Substitutions in a minibinder against a ChsH2 zinc ribbon protein

The target is a ChsH2 rubredoxin-like zinc ribbon domain-containing protein from Sphingomonadaceae.

Target sequence: MSLPIQFCRSCGSAQYPSRDACRICLSDALEMRLTSVEGTVVSEAVVHRSLDPAMVAGGPLRLGAVASPLGIRILCLLAPDASTDMTVELARCPDRPGAIIARASQQA

The site includes an exposed strand, target V42 to H48, and a largely hydrophobic face formed by A45, V47, L61, L63, A65, L75 and L77. Target Y16, P17, R73, T84, D85 and the loop from R96 to A99 border these.

Starting binder, 73 residues: SRKYSADIWINAPLTDELFMSILEVLHEAFSSPRPSARFVRRELKRRLRRMGEPGARVFVRGSFDGIVEVANN

The predicted pose of the binder on its target:
Amino acid sequence: MSLPIQFCRSCGSAQYPSRDACRICLSDALEMRLTSVEGTVVSEAVVHRSLDPAMVAGGPLRLGAVASPLGIRILCLLAPDASTDMTVELARCPDRPGAIIARASQQA
Amino acid sequence: SRKYSADIWINAPLTDELFMSILEVLHEAFSSPRPSARFVRRELKRRLRRMGEPGARVFVRGSFDGIVEVANN
């Protein structure tokens, strides 16, 4: 649900990925905040491997760029229900430490 | 609405290091006002060489607003 997103305390800008200095004002007053991130998938990439034929279960890796209202674009894995132009929620991917996964927003 | 997509073929093991490199290269490419398949291929080849995979092949096909480009050099 919530992701650690880096914010600049000097100008308030969000950063992705995390940086040593703010991308806007170059301040080093940076902090991580647990943040609920939703957004729209604006770009996709599919990584295909020229694969070992014995790996039949390793389908292509689907990645997307999600435009957040925070003014950042987040690169993440795309769950099967997520695609370009969809509204998605971002979460930590449990199977890949440090990775983010986007899922289509659930309906109530 | 405008759509961008990319297809990337890499014949190297998908280690955590390669995965993060792909994300970093894509993040920079997708932050550009005009994404380039040539940039993506070049940067991925550079990183693969540093990972001990100098012979890995990379092929990139990008589609920006329906216009396809390919990086094969």
């Amino acid at each position: 649900m919530s992701l650690p997103i880096q914010f600049c305390r000097s100008c308030g800008s969000a950063q992705y990925p995390s940086r040593d200095a703010c991308r806007i004002c170059l301040s080093d007053a940076l902090e991580m905040r647990l943040t609920s991130v939703e957004g729209t998938v604006v770009s996709e990439a599919v990584v295909h491997r020229s694969l070992d034929p014995a790996m039949v279960a390793g389908g292509p890796l689907r990645l997307g760029a999600v435009a957040s209202p925070l003014g950042i674009r987040i690169l993440c894995l795309l769950a099967p229900d997520a695609s370009t132009d969809m509204t998605v929620e971002l979460a930590r991917c449990p199977d890949r430490p440090g990775a983010i996964i986007a899922r289509a927003s659930q309906q109530a | 609405s405008r759509k961008y997509s990319a297809d990337i073929w890499i014949n190297a093991p998908l280690t955590d290091e390669l995965f993060m490199s792909i994300l970093e290269v894509l993040h920079e490419a997708f932050s550009s006002p005009r994404p380039s398949a040539r940039f993506v291929r070049r940067e991925l080849k550079r990183r693969l060489r540093r990972m001990g995979e100098p012979g890995a092949r990379v092929f990139v096909r990008g589609s920006f607003d329906g216009i396809v480009e390919v990086a094969n050099n």

The binder pairs its first strand with the exposed target strand and lays its first helix across the hydrophobic face. All structures and effects here come from computational modelling of the interface, not from measurement. Each trial modifies the incumbent, the best design so far, and is compared with it.

Trial 1. I8N/R57S changes binder I8, which hydrogen-bonds to the backbone of target V46 and H48 and rests on V47, and binder R57, a loop residue with no stable target contact. After these substitutions, predicted affinity is far lower. The variant has no reliable pose, so its contacts cannot be read. Placing a polar amide against target V47 is the likelier cause, though R57S is not tested separately.

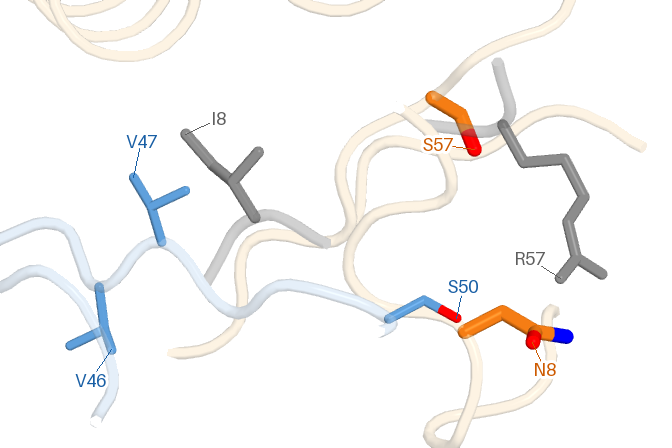
I8N/R57S is overlaid on the incumbent's pose near target V46, V47 and S50, with old side chains gray, new ones orange and target residues blue. These views use one predicted model apiece and draw its polar contacts as dashes; the text follows the consensus of the predictions, so the two can differ.

Trial 2. In K3V/A6G/I8K, binder I8 changes along with strand residue A6, paired with target E44 and V46, and loop residue K3, which touches target T84 and forms a salt bridge with D85. If these substitutions were made, binding would probably be severely compromised. Again no dependable pose emerges. A charge against target V47, a more flexible strand and a missing salt bridge could each contribute.

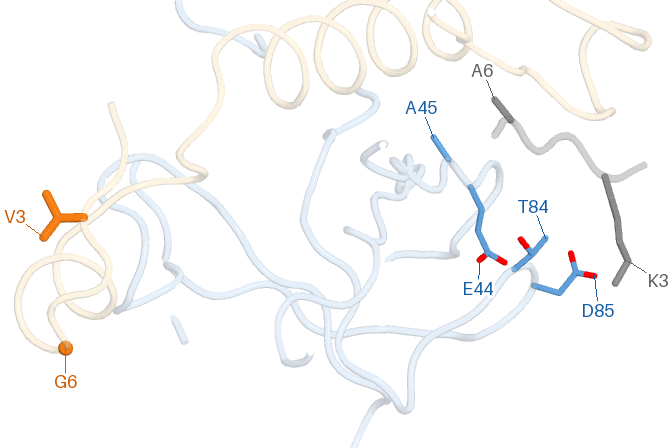
A6G and K3V are overlaid on the incumbent's pose beside target E44, A45, T84 and D85.

Trial 3. D16N/F19T alters the binder helix, where D16 grazes target R96 and F19 sits among target L61, L63, L77, R96 and A99. With this pair, the modelled complex stays about as strong as before, and the starting design remains the incumbent. Binder T19 touches target L61 and hydrogen-bonds to R96, which binder N16 also contacts. These interactions and new packing by binder L14, I22 and L23 may offset the lost ring.

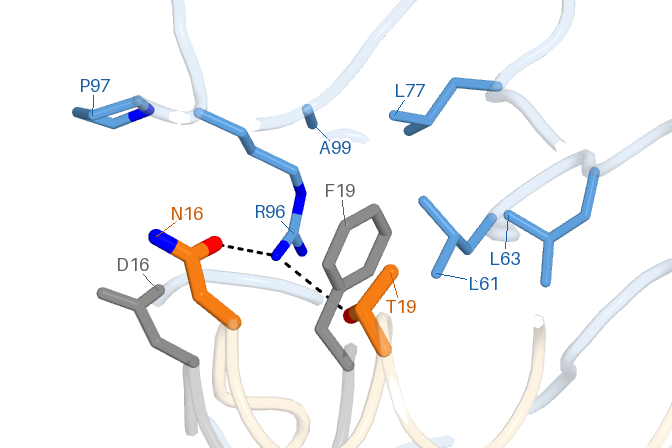
F19T and D16N are shown with target L61, L63, L77, R96 and A99.

Trial 4. Y4A/M20F/L23Q replaces binder Y4, backbone-paired with target E44, and two helix residues: M20, with no lasting contact, and L23, against target L63 and L75. What this produces is tighter predicted binding, and the variant becomes the incumbent. Binder A4 and Q23 keep their predecessors' contacts, while F20 reaches target R96, G98 and A99. The added aromatic packing plausibly outweighs the contacts that binder F30 loses, but no substitution is isolated.

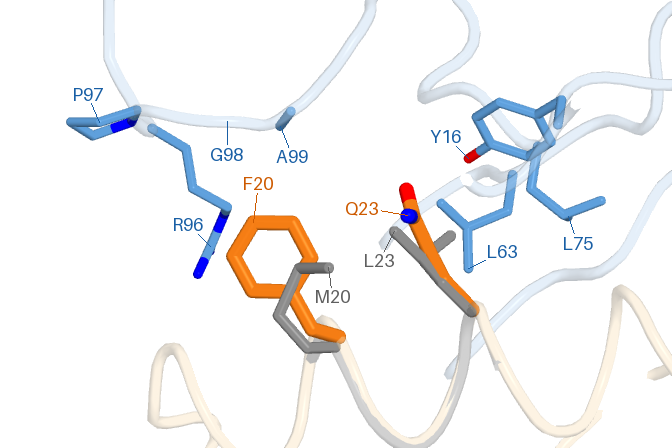
L23Q and M20F appear with target L63, L75 and the R96 to A99 loop.

Trial 5. D7Y/F19W changes binder strand residue D7, hydrogen-bonded to target H48, and enlarges binder F19 in its leucine-lined pocket. After the pair, computed affinity is far lower. Binder Y7 trades the hydrogen bond for contact with target V46, and W19 keeps the same neighbours. Binder D16 loses a salt bridge to target R96, and F20 leaves target A99. The bulkier indole may disturb that loop, or the lost hydrogen bond may be responsible.

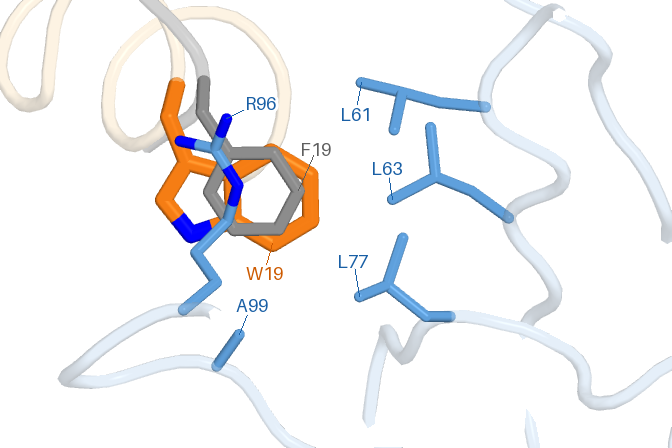
F19W is shown among target L61, L63, L77, R96 and A99.

Trial 6. I10Q/H27Y involves binder I10, backbone-paired with target H48, and helix residue H27, which hydrogen-bonds to the backbone of target Y16 and R73 and lies against Y16, P17 and L75. If these substitutions were made, binding would probably be compromised. Binder Q10 loses the pairing and only brushes target S50, while Y27 keeps its packing but drops the bond to target R73. Either missing link could explain the decline.

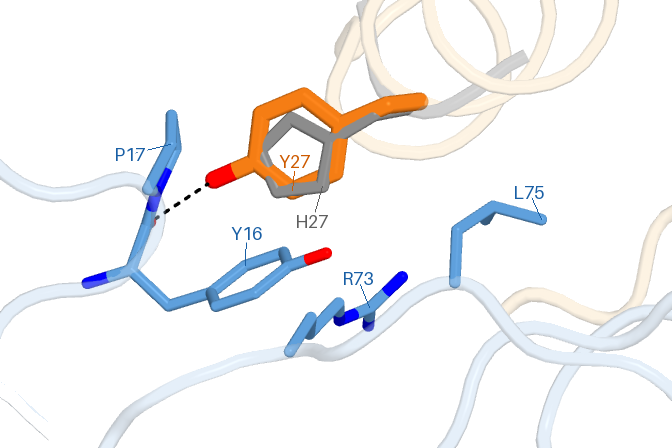
H27Y is shown beside target Y16, P17, R73 and L75.

Trial 7. L14S/F19R replaces binder loop residue L14, which leans on target R49, and the pocket residue F19. Owing to these substitutions, the modelled complex weakens greatly. Binder S14 still touches target R49, but R19 retains only target L61, and neighbouring F20 loses target G98 and A99. Arginine probably suits neither the pocket's leucines nor the positive charge of target R96, although L14S may share the cost.

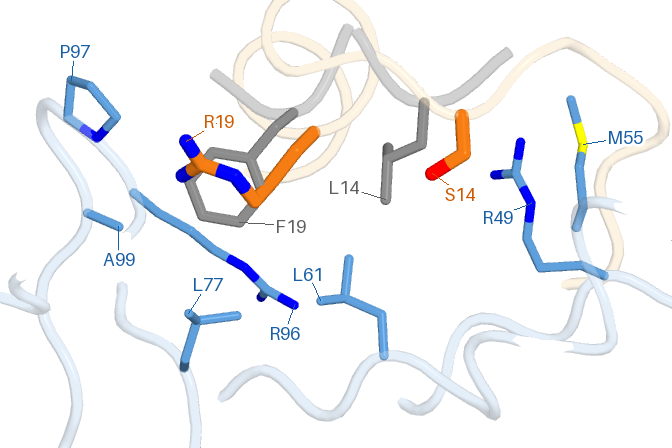
F19R and L14S appear with target R49, L61, L77, R96 and A99.

Trial 8. A4I/H27Y changes binder A4, paired with target E44, and revisits H27, bonded to target Y16 and R73. What this produces is weaker predicted binding. Binder I4 adds a backbone hydrogen bond to target S43, but Y27 again lacks the bond to target R73, and Q23 slips off target L75. Two declines with different partners cast suspicion on tyrosine, which may be too long to reproduce histidine's bonding geometry.

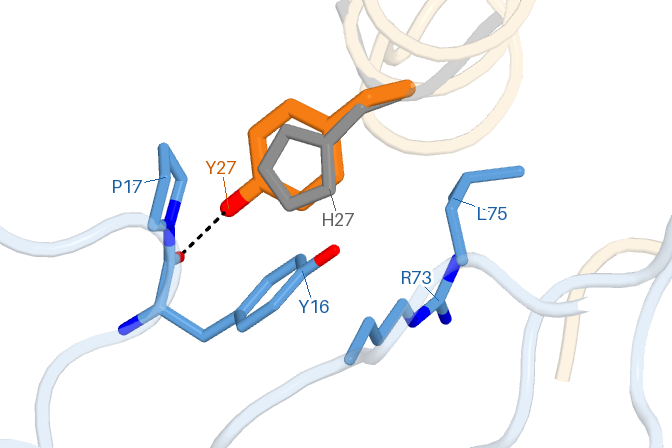
H27Y is drawn with target Y16, P17, R73 and L75.

Trial 9. F19P/L26H/F30I spans the binder helix: F19 in its pocket, L26 on target A45 and L63, and F30 along target S43 to A45. After these substitutions, predicted affinity is far lower. No trustworthy pose is available to explain it. Proline may distort the helix, histidine brings polarity to a hydrophobic face, and isoleucine cannot cover what a phenyl ring does.

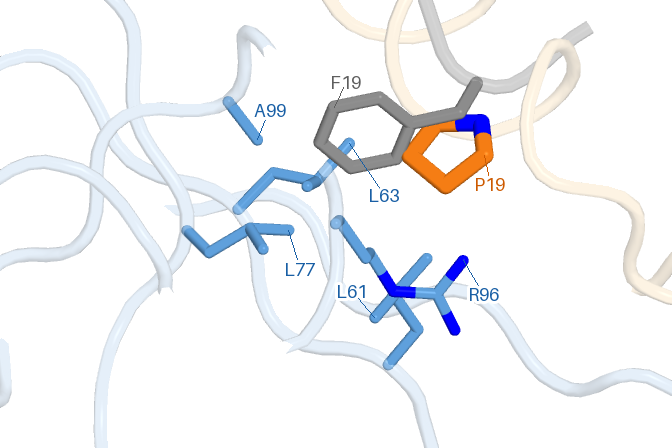
F19P is shown with target L61, L63, L77, R96 and A99.

Trial 10. A6T/I8M alters the binder strand where A6 pairs with target E44 and V46, and I8 pairs with target V46 and H48 while touching V47. If the pair were introduced, binding would probably suffer. Both new residues preserve those contacts, and T6 adds target A45, so the local contacts do not explain the result. Farther away, binder H27 loses target P17 and its bond to R73, suggesting a small shift of the helix.

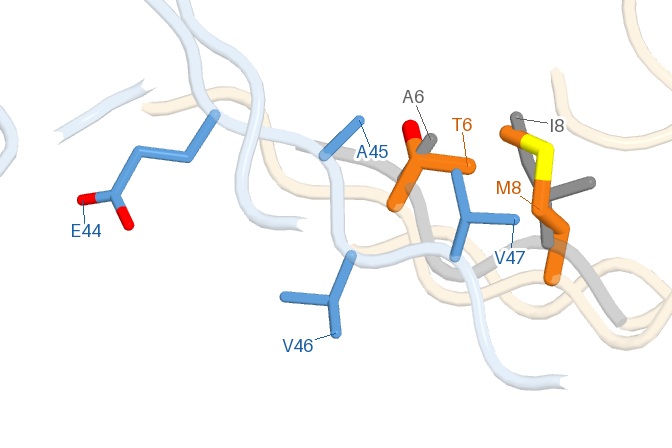
I8M and A6T are shown along target E44, A45, V46 and V47.

Trial 11. A4Y/A6L enlarges two binder strand residues that pair with target E44 and, for A6, also V46. With these substitutions, the computed complex holds about as well as before, and the incumbent stays. The pairing survives and binder L6 gains target A45, while binder K3 and L14 lose target T84 and R49, respectively. Positions 4 and 6 may tolerate these larger side chains because they bind mainly through backbone atoms.

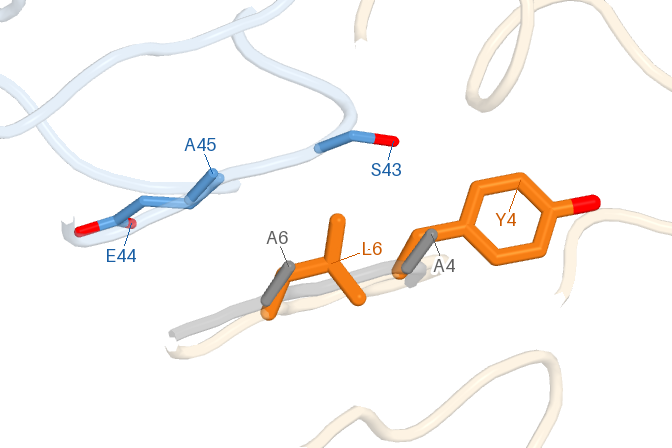
A6L and A4Y appear beside target S43, E44 and A45.

Trial 12. I10S/L26F replaces binder I10, paired with target H48, and L26, seated on target A45 and L63. What this produces is much weaker predicted binding. Binder S10 only skims target H48 to L51, F26 keeps target A45 alone, and H27 no longer packs against target Y16 and P17. As in trial 6, a polar residue at position 10 accompanies lost pairing, perhaps through fraying of the strand. The larger ring at 26 may also displace the helix.

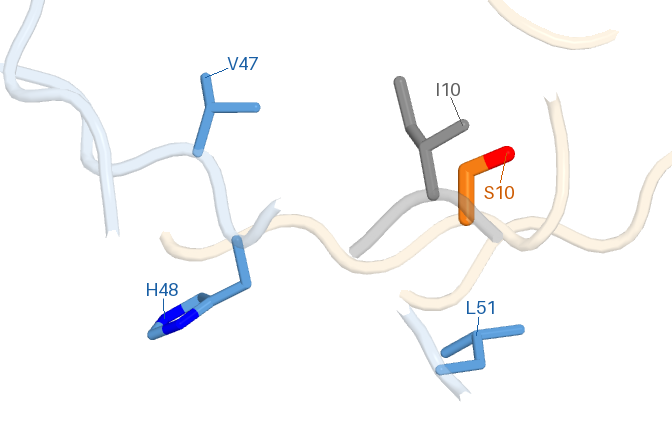
I10S is shown near target V47, H48 and L51.

Trial 13. I22L/H27Q changes binder helix residues I22, resting on target V47, and H27, bonded to the backbone of target Y16 and R73. After these substitutions, predicted affinity is higher, and the variant becomes the incumbent. Binder L22 stays on target V47. Binder Q27 retains the packing on target Y16, P17 and L75 and hydrogen-bonds to the backbone of R73 and L75. Binder F30 regains target A65 and its own backbone bond to R73. The flexible amide may fit these backbone groups better, and leucine generally favors a helix more than isoleucine does, so either could help.

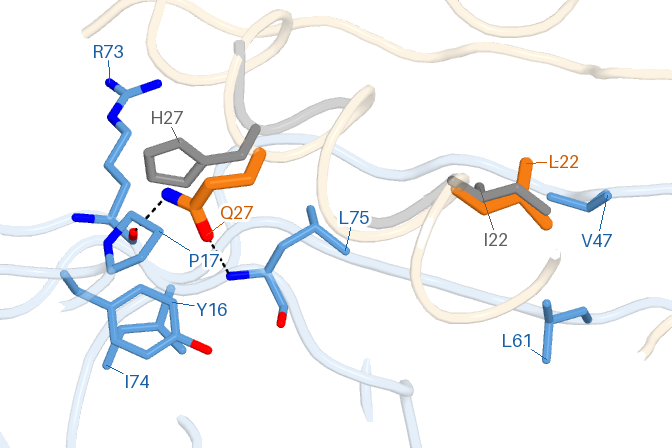
H27Q and I22L appear with target Y16, P17, V47, R73 and L75.

Trial 14. S5K/I67K replaces binder S5, in marginal contact with target E44, and I67, a third-strand residue with no persistent target contact. If these substitutions were made, binding would probably improve, so both join the incumbent. Binder K5 lies against target T84, while K67 remains without a steady partner. Added positive charge may complement target E44 and D85, but no new salt bridge appears, and the two effects cannot be separated.

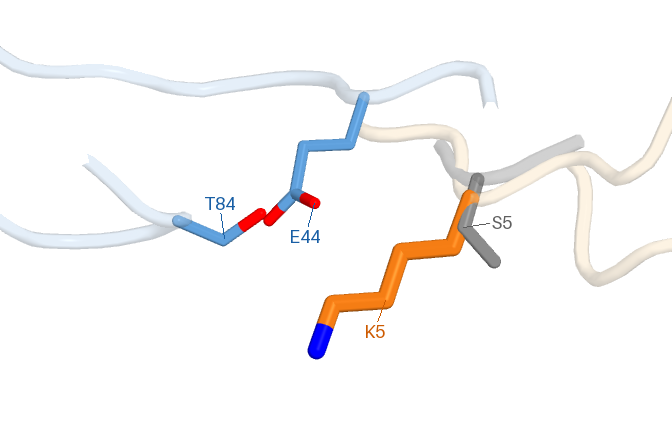
S5K is shown with target E44 and T84.

Trial 15. R2F/D7Y/F30I changes binder R2 and F30, whose backbones both hydrogen-bond to target R73, and D7, bonded to target H48. The F30 ring also covers target S43 to A45, A65 and L75. Owing to these substitutions, the modelled complex weakens sharply. All those hydrogen bonds disappear, binder Y7 moves to target V46, and I30 touches target A65, R73 and L75 but not the exposed strand. Binder L26 also loses target A45 and L63. D7Y and F30I each feature in an earlier large decline, making both suspect.

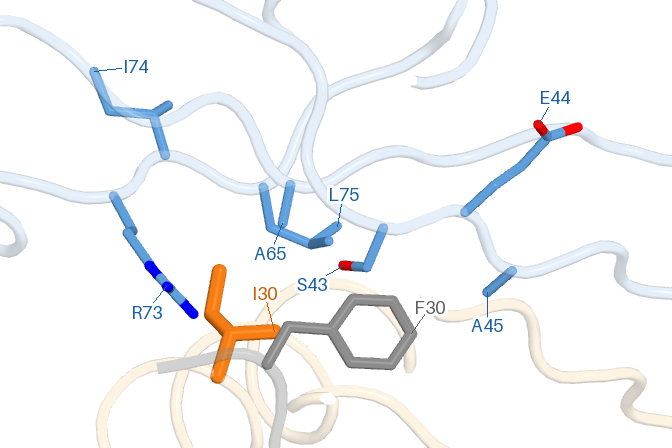
F30I is shown among target S43, E44, A45, A65, R73 and L75.

Trial 16. K3R/F19I/L26I replaces binder K3, salt-bridged to target D85, F19 in its pocket, and L26, on target A45, L63 and L75. What this produces is far weaker computed binding. Binder R3 keeps the bridge and adds packing, but I19 reaches only target L61 and I26 loses target L75. Reduced packing at 19 cannot be the whole explanation, since threonine is tolerated in trial 3. Isoleucine lacks threonine's hydrogen bond to target R96, and two new beta-branched residues may strain the helix.

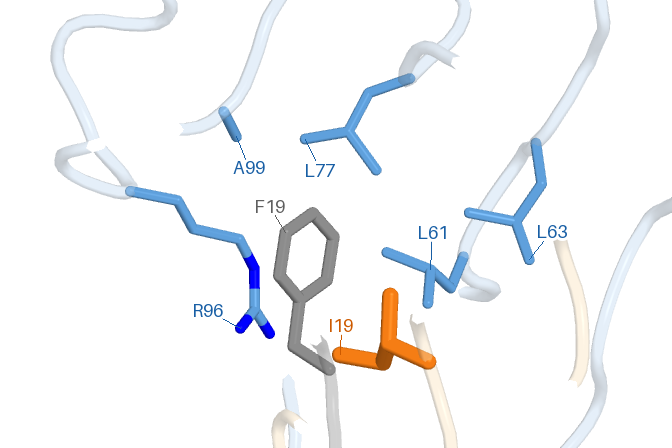
F19I is drawn with target L61, L63, L77, R96 and A99.

The best design is the incumbent from trial 14, carrying Y4A/S5K/M20F/I22L/L23Q/H27Q/I67K. Its predicted binding is far better than that of the starting design, and its interface is modelled with confidence.

Final sequence: SRKAKADIWINAPLTDELFFSLQEVLQEAFSSPRPSARFVRRELKRRLRRMGEPGARVFVRGSFDGKVEVANN

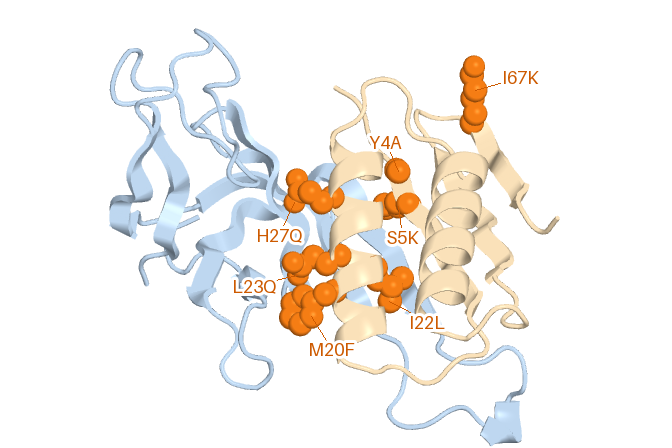
The final complex shows the target in pale blue and the binder in pale orange, with side chains that differ from the start as orange spheres.

Against this target, the predictions favor a binder strand whose positions 4, 6, 8 and 10 pair with the backbone of target E44, V46 and H48. Isoleucine is preferred at binder 8 and 10, while 4 and 6 accept either two alanines or tyrosine with leucine. The favored polar residues are binder K3 for target D85, binder K5 beside target T84, and binder D7 for target H48.

On the binder helix, the predictions favor phenylalanine at 19 in the leucine-lined pocket, at 20 beside target G98, and at 30 between the exposed strand and target A65. Leucines at 22 and 26 cover the hydrophobic face, Q23 rests on target L75, and Q27 bonds to the backbone of target R73 and L75. Threonine at 19 is tolerated alongside D16N in the starting design.

Because the substitutions come in groups, the cautions are provisional. The predictions disfavor binders with polar residues at 8 or 10, tyrosine at 7 or 27, or isoleucine at 30. The same holds for A6T with I8M, for histidine, phenylalanine or isoleucine at 26, and for tryptophan, arginine, proline or isoleucine at 19.